Researcher: The target is an immunoglobulin V-set domain-containing protein from Carangaria, possibly a single domain of it.

Target sequence: MSPWFSFVALTLVEMQTLNIIGHVGKRVSFVCSDWNAWTNVKSNVKYLCISPCKADKHIIIKAESGRTKRKDRIELINRGQDLFVSITHLQMSDSKKYFCGVERTGPDLLREVNLKVTDGKFEFSILISTKYHPFVKK

Starting nanobody sequence: QVQLQESGGGLVQAGGSLRLSCVASGRIDDSYKMVWFRQAPGKERKFVAAIYRGSTEYAESVKGRFTISRDNAKNTVHLQMNSLKPEDTAVYYCHSIRRNDGGGYWGKGTQVTVSS

Co-folded model of the target and the binder:
């Protein structure tokens, strides 16, 4: 019974992982929502954080409720209930683990985001070499 | 590292008051969130109150009855519990977190028992 305490507390704070696939040179957009908080989070500051997201230095960008913030290739829109994230001109180096976070007086709420950026030309390379690939051609 | 020690628990009649204290053995400054959780027998650990850089947050079930406070000079956090009810019976745990550090520190807990 006692060994459970540390692991249980950690899992109660985290939510389901988002797995996002993007392509070099393109844009990805995703939404962090469904915070399952014991308190309303509509007015809270929300942020995008790079793994391990354990210190302020890991925060990439944050926005107050109702505000849009932009930094480099990232746009963050805090619509109160939901946090919208957009990254443009994707690079292979953008492939990493991020977190969407909600600042609270108690423990922050985190949602893990795994972004995998692939060479968008992989499917075009196949199409070019075979002259036809109906689904990719659309 | 930091060790947390709770005190001030005990047996009290409904309507009574208790003041819990949590003393840290290492440096705990304003960069740490200090949180109280409680766990009733057979139930999961639940959030009670938190304090971070002057801001406070309370579970709905304790708002208006409990007050969290912090004395950085003494590395101490307090939980003043007034108008106690039997459903407040639980082991109360002190917890310290810096941002999202999953390796935050926990106290061993102090028992609070509220008799009707």
């Amino acid at each position: 019974m006692s060994p459970w305490f540390s692991f249980v507390a950690l899992t109660l704070v985290e939510m389901q992982t988002l797995n996002i696939i993007g392509h070099v040179g393109k844009r990805v957009s995703f939404v962090c929502s469904d915070w399952n908080a014991w308190t309303n989070v509509k007015s809270n500051v929300k942020y995008l954080c790079i793994s391990p997201c354990k210190a302020d230095k890991h925060i990439i960008i944050k926005a107050e409720s109702g505000r849009t913030k932009r930094k480099d290739r990232i746009e963050l829109i805090n619509r109160g209930q939901d946090l919208f994230v957009s990254i443009t001109h994707l690079q292979m180096s953008d492939s990493k683990k991020y977190f969407c976070g909600v600042e609270r007086t108690g423990p922050d709420l985190l949602r893990e985001v795994n972004l995998k950026v692939t060479d968008g030309k992989f499917e075009f390379s196949i199409l070019i070499s075979t002259k036809y690939h109906p689904f990719v051609k659309k | 590292q930091v060790q947390l020690q709770e005190s001030g628990g005990g047996l009290v009649q409904a309507g009574g008051s208790l003041r819990l204290s949590c003393v840290a053995s290492g440096r705990i400054d304003d960069s740490y969130k200090m949180v109280w959780f409680r766990q009733a027998p057979g139930k999961e650990r639940k959030f009670v109150a938190a304090i971070y850089r002057g801001s406070t947050e309370y579970a709905e079930s304790v708002k208006g009855r409990f007050t969290i406070s912090r004395d950085n000079a003494k590395n101490t956090v307090h939980l003043q519990m007034n108008s106690l009810k039997p459903e407040d019976t639980a082991v109360y745990y002190c917890h310290s977190i810096r941002r999202n550090d999953g390796g935050g520190y926990w106290g061993k807990g102090t028992q609070v028992t509220v008799s009707s």

Modeller: All structures and outcomes here are predictions, with no binding measurements behind them.

Researcher: Numbering each chain sequentially, what does Y52E in the binder's CDR2 do?

Modeller: It is predicted to weaken binding sharply. Y52 rests against target T105, whereas the mutant has no reliable pose. A charged carboxylate probably cannot replace the broad aromatic surface covering that threonine.

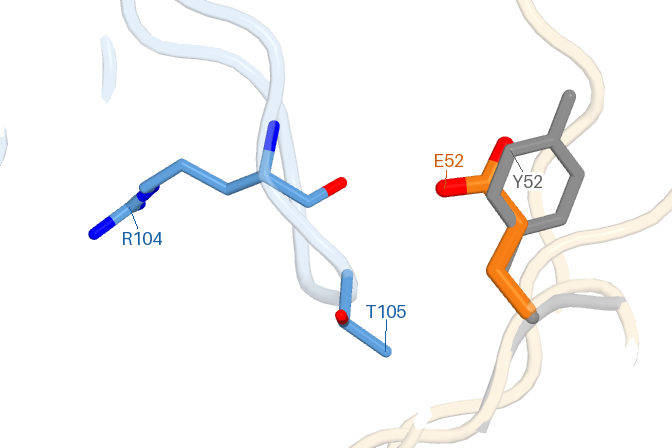
Y52E overlaid on the parent pose near target R104 and T105, with the old side chain gray, the new one orange and target residues blue. Throughout, dashed lines are the polar contacts of just the one model drawn; some don't hold up in repeat predictions, and the text doesn't count them.

Researcher: What about A50V, also in CDR2?

Modeller: This candidate scores far below the parent sequence. A50 touches target T105 too, and with valine the placement becomes uncertain. There may be too little room for a branched side chain.

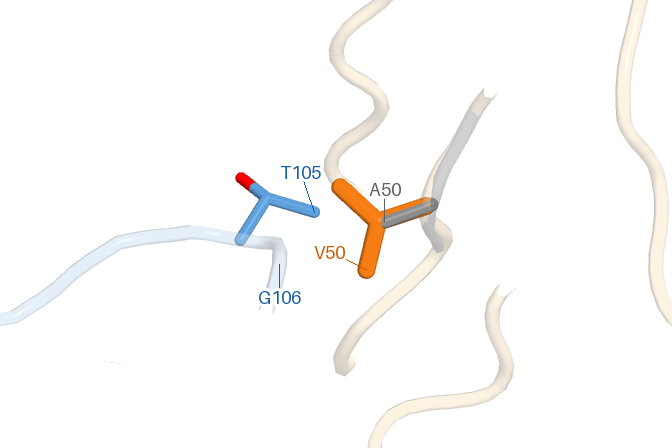
A50V overlaid on the parent pose beside target T105 and G106.

Researcher: And I97A/R98N in CDR3?

Modeller: The pair is predicted to bind worse, with no dependable pose. In the parent sequence, I97 packs against target P107, while R98 only grazes target K54. Losing nonpolar contact with the proline is a plausible cause, but the two effects cannot be separated.

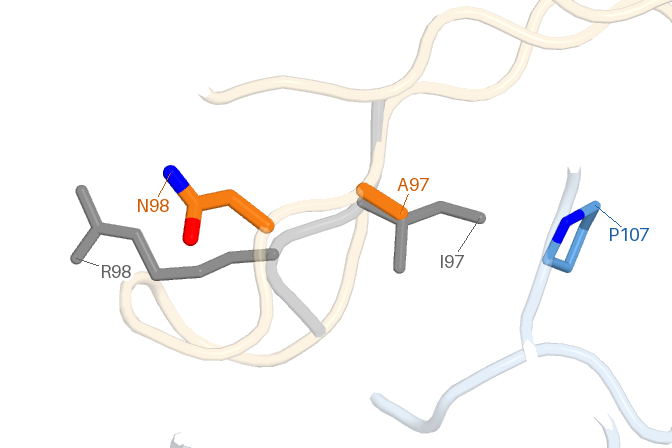
I97A/R98N with target P107.

Researcher: How does K33Y in CDR1 fare?

Modeller: Predicted binding weakens greatly. K33 donates hydrogen bonds to the backbone of target R104 and G106 and forms a salt bridge with target D108. Tyrosine lacks the charged amine that serves these partners together, which may explain why no clear pose emerges.

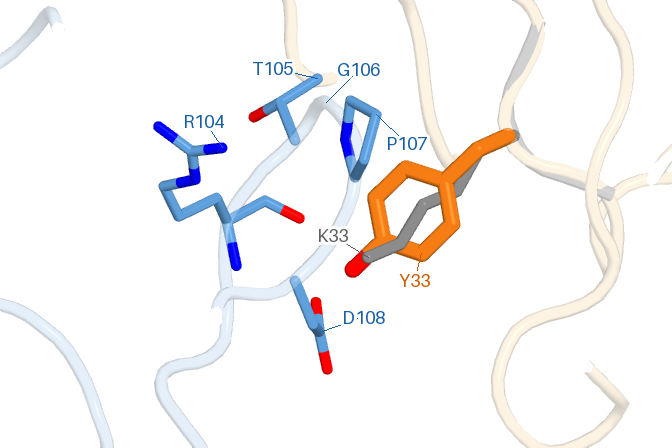
K33Y overlaid on the parent pose along target R104 to D108.

Researcher: What happens with D101W/G102F in CDR3?

Modeller: It scores about level with the parent sequence. D101 lies against target K54, but W101 finds no lasting partner. F102 takes up that contact, which glycine hardly made. The binder shifts, and its R99 stops packing against target K54 and A55. Gains and losses may cancel, and the parent sequence stays.

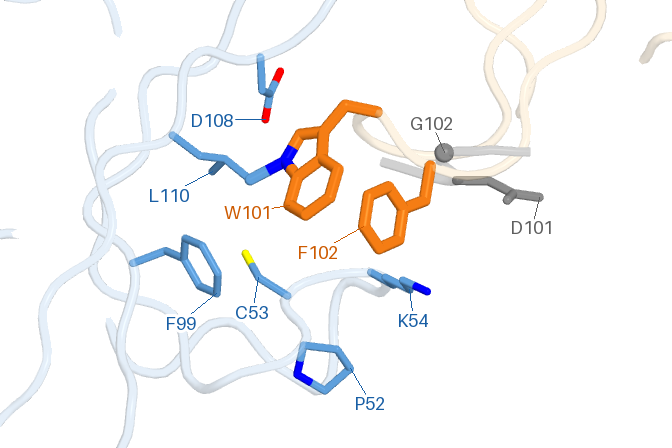
D101W/G102F with the old binder overlaid on the new pose, near target residues including K54, D108 and L110.

Researcher: And A50S/T56N in CDR2?

Modeller: These mutations are predicted to bind much worse, leaving the pose unresolved. A50 sits against target T105, which T56 only brushes. Serine adds a hydroxyl to a possibly snug site, though asparagine could share the blame.

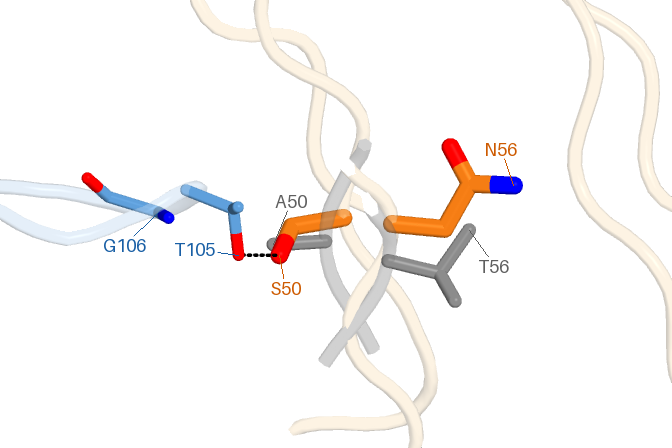
A50S/T56N beside target T105 and G106.

Researcher: What does E57D/G102S do, across CDR2 and CDR3?

Modeller: It scores below the parent sequence and cannot be placed reliably. E57 hydrogen-bonds to target T39 and the G106 backbone, and packs against T39 and T105. Aspartate keeps the charge but may be too short to reach. G102 scarcely meets target K54, and serine's contribution there is unknown.

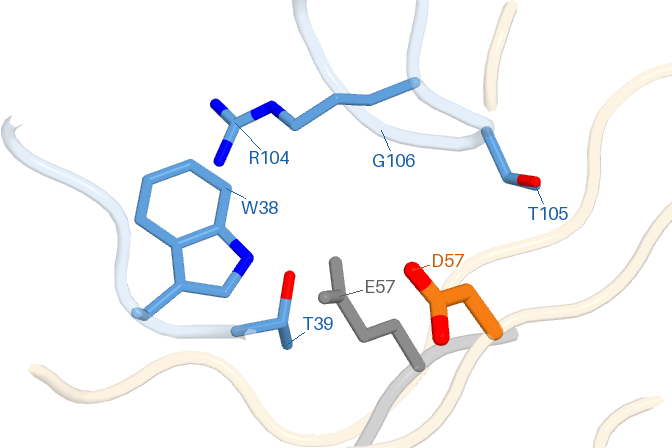
E57D near target W38, T39 and R104 to G106.

Researcher: What about R98N/G103E in CDR3?

Modeller: Together they are predicted to strengthen binding greatly, and this becomes the parent sequence. R98 only skims target K54, G103 has no stable contact, and neither replacement gains one. Instead the pose shifts: binder E57 gains a salt bridge with target R104, and binder R99 forms a backbone-to-backbone hydrogen bond with target D56. R99 gives up packing on target K54 and A55, and binder N100 loses its hydrogen bond to target Y47. The effect seems indirect, perhaps through loop shape or reduced positive charge, and neither mutation can be credited alone.

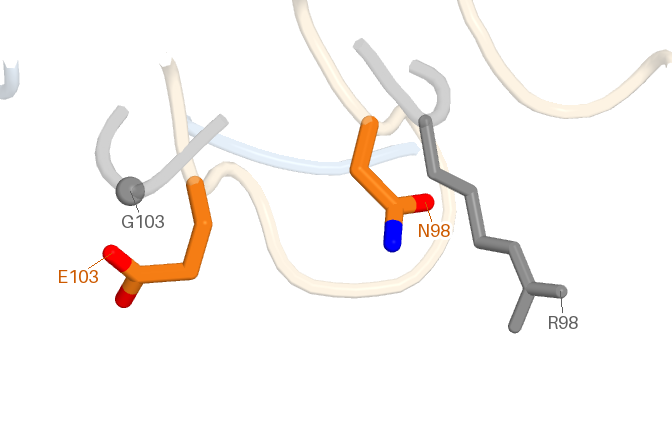
R98N/G103E, with no target residue close enough to draw.

Researcher: On that background, how does E57S/S96I do, in CDR2 and CDR3?

Modeller: It falls far below the parent sequence. S57 still touches target T105, but lacks glutamate's salt bridge to R104 and hydrogen bond to the G106 backbone. Position 96 makes no consistent contact either way. The binder moves, bringing its framework F47 against target G106. The lost polar bonds are the likeliest cause, although isoleucine might also disturb the loop.

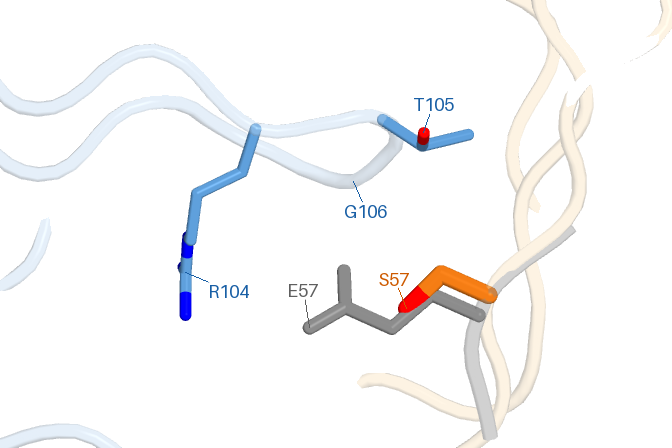
E57S facing target R104, T105 and G106.

Researcher: And S55N in CDR2?

Modeller: Predicted binding is essentially unchanged, so it is not carried forward. Serine and asparagine both just brush target T105, suggesting that this peripheral position accepts either small polar side chain.

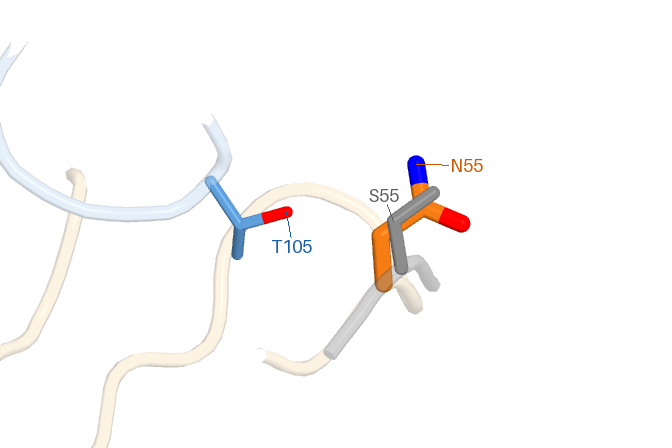
S55N near target T105.

Researcher: What about T56L in CDR2 with H95V at the base of CDR3?

Modeller: T56L/H95V is predicted to weaken binding. Position 56 remains marginal to target T105, and neither histidine nor valine at 95 holds a target contact. The pose shifts, and binder S55 settles against T105. These contacts do not explain the decline.

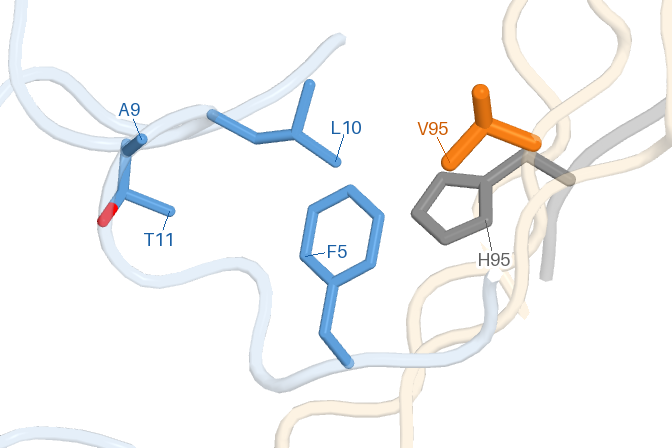
H95V near target F5, A9, L10 and T11.

Researcher: How does G102A in CDR3 fare?

Modeller: It scores below the parent sequence. Glycine only skirts target K54 and A55, while alanine packs against K54 and forms a backbone hydrogen bond with it. In the shifted pose, binder R99 packs against target D56, and binder E103 forms a salt bridge with K54. These gains do not account for the result; losing glycine's backbone freedom might carry a cost.

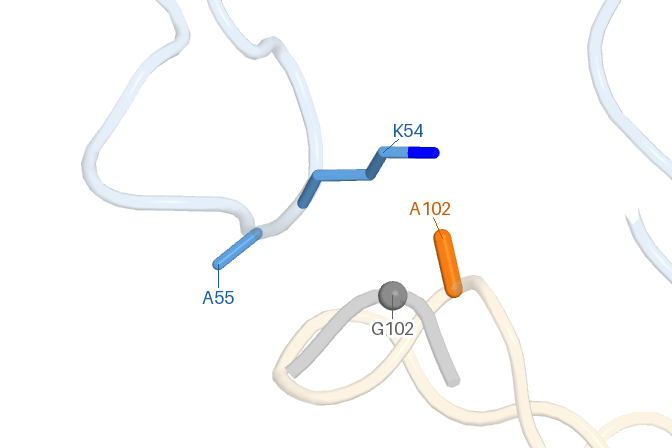
G102A beside target K54 and A55.

Researcher: And G102K?

Modeller: Lysine is predicted to bind worse too. Unlike glycine, it packs against target K54 and A55, bonds to the K54 backbone, and forms salt bridges with target D56 and D108. As the pose moves, binder E57, R99 and E103 gain packing against target T39, D56 and K54, respectively. However, R99 loses its salt bridge to D108, so lysine may simply compete for an acid that already has a partner.

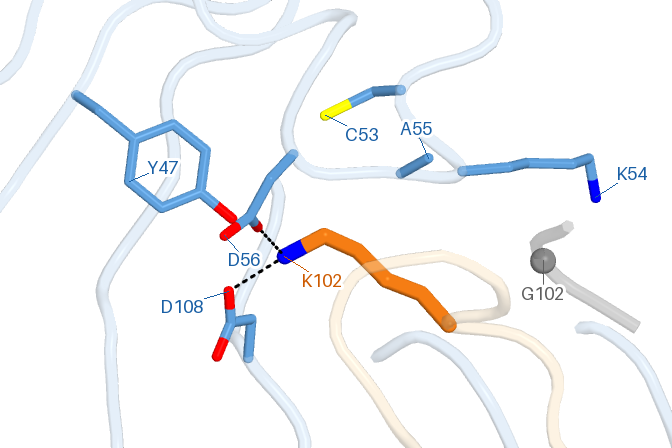
G102K among target Y47, C53 to D56, and D108.

Researcher: What does A50S/N100L do, in CDR2 and CDR3?

Modeller: A large loss of binding is predicted, with no trustworthy pose. A50 contacts target T105, while N100 now lies only loosely near target A55 and K57. Both candidates containing A50S fare badly, which casts suspicion on serine without isolating it. Leucine may also suit these polar surroundings poorly.

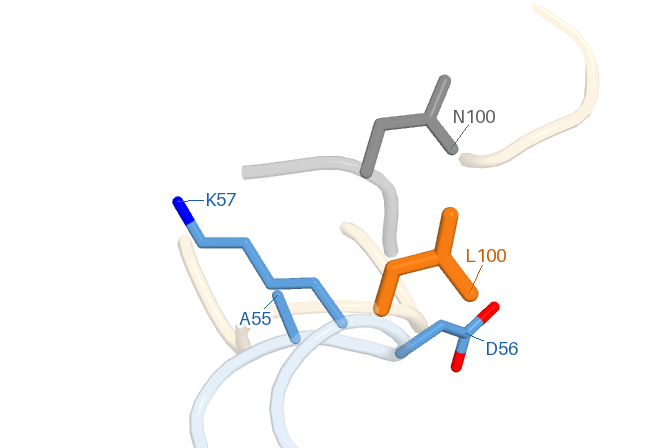
N100L overlaid on the parent pose near target A55, D56 and K57.

Researcher: And S55G/G102P, in the same two loops?

Modeller: The pair scores well below the parent sequence, by a large margin, and its orientation is uncertain. S55 has only slight contact with target T105, as does G102 with target K54 and A55. Backbone effects therefore seem plausible: glycine loosens CDR2, while proline constrains CDR3.

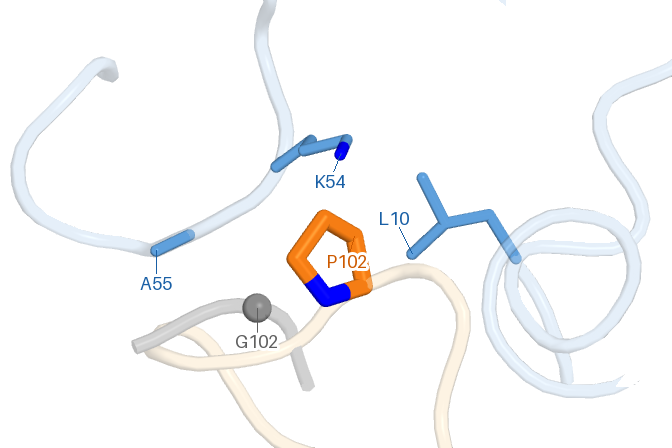
G102P overlaid on the parent pose near target L10, K54 and A55.

Researcher: What about A50I/E57Q in CDR2?

Modeller: It is predicted to bind far worse, and no convincing pose appears. Isoleucine adds bulk where A50 meets target T105. Glutamine keeps the length of E57 and could still hydrogen-bond to target G106, but lacks the charge for the R104 salt bridge. Either change could be responsible.

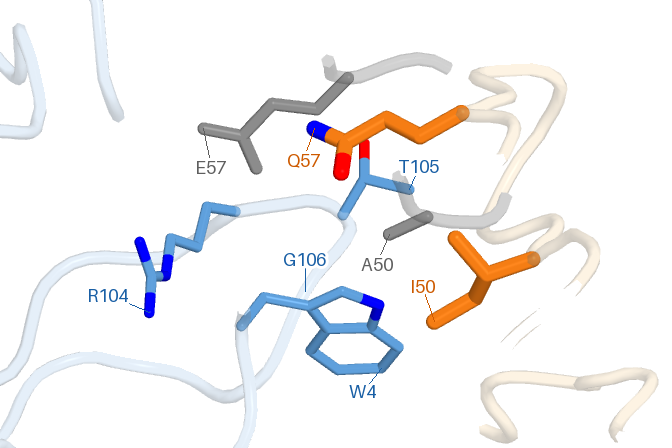
A50I/E57Q near target W4 and R104 to G106.

Researcher: How does I51T in CDR2 fare?

Modeller: It is predicted to strengthen binding and becomes the parent sequence. Threonine, like isoleucine, makes only glancing contact with target T105. The gains appear in CDR3, where R99 hydrogen-bonds to the backbone of target K54 and again packs against A55. The smaller, more polar residue may subtly adjust how the binder sits, but the contacts do not show how.

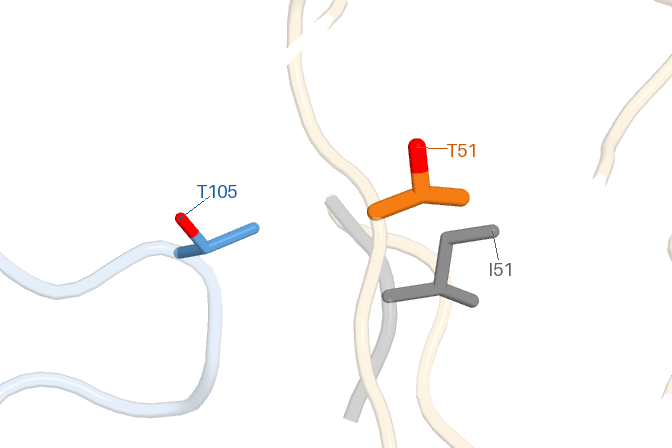
I51T near target T105.

Researcher: Which design is best overall?

Modeller: I51T/R98N/G103E, which scores far above the starting nanobody, though its predicted interface is only moderately confident.

Final sequence: QVQLQESGGGLVQAGGSLRLSCVASGRIDDSYKMVWFRQAPGKERKFVAATYRGSTEYAESVKGRFTISRDNAKNTVHLQMNSLKPEDTAVYYCHSINRNDGEGYWGKGTQVTVSS

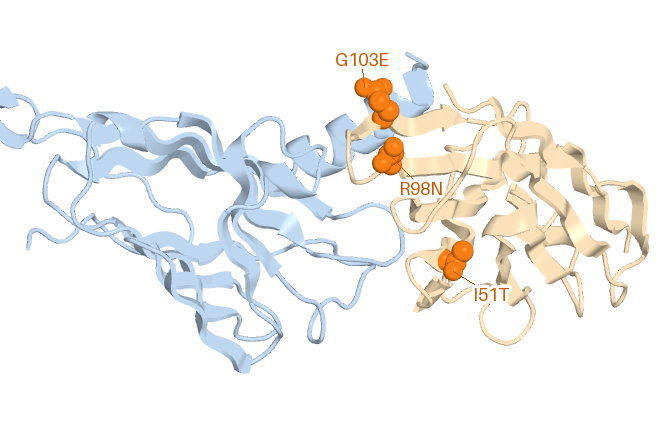
The final complex, with the target pale blue, the binder pale orange and the mutated side chains as orange spheres.

Researcher: What does this target want from a binder?

Modeller: The predictions favor a close fit around the target loop from R104 to D108. Binder K33 supplies a positive amine for D108 and the backbone of R104 and G106. E57 supplies a long acidic side chain for R104 and the backbone of T105 and G106. A small A50 fits against T105, while nonpolar V35, F37, F47 and I97 surround P107. The long, positive R99 links target D108 to the K54 to D56 stretch. Of these, V35, F37, F47 and R99 are supported by modelled contacts alone.

Away from the main contacts, the predictions favor T51 and the N98/E103 pair, apparently for indirect reasons. They argue against tyrosine at 33, extra bulk at 50 and glutamate in place of Y52, and, less conclusively, against shortening or neutralizing E57. Glycine remains the safest choice at 102: phenylalanine is tolerated alongside W101 in the starting design, but alanine and lysine lower predicted binding despite adding contacts.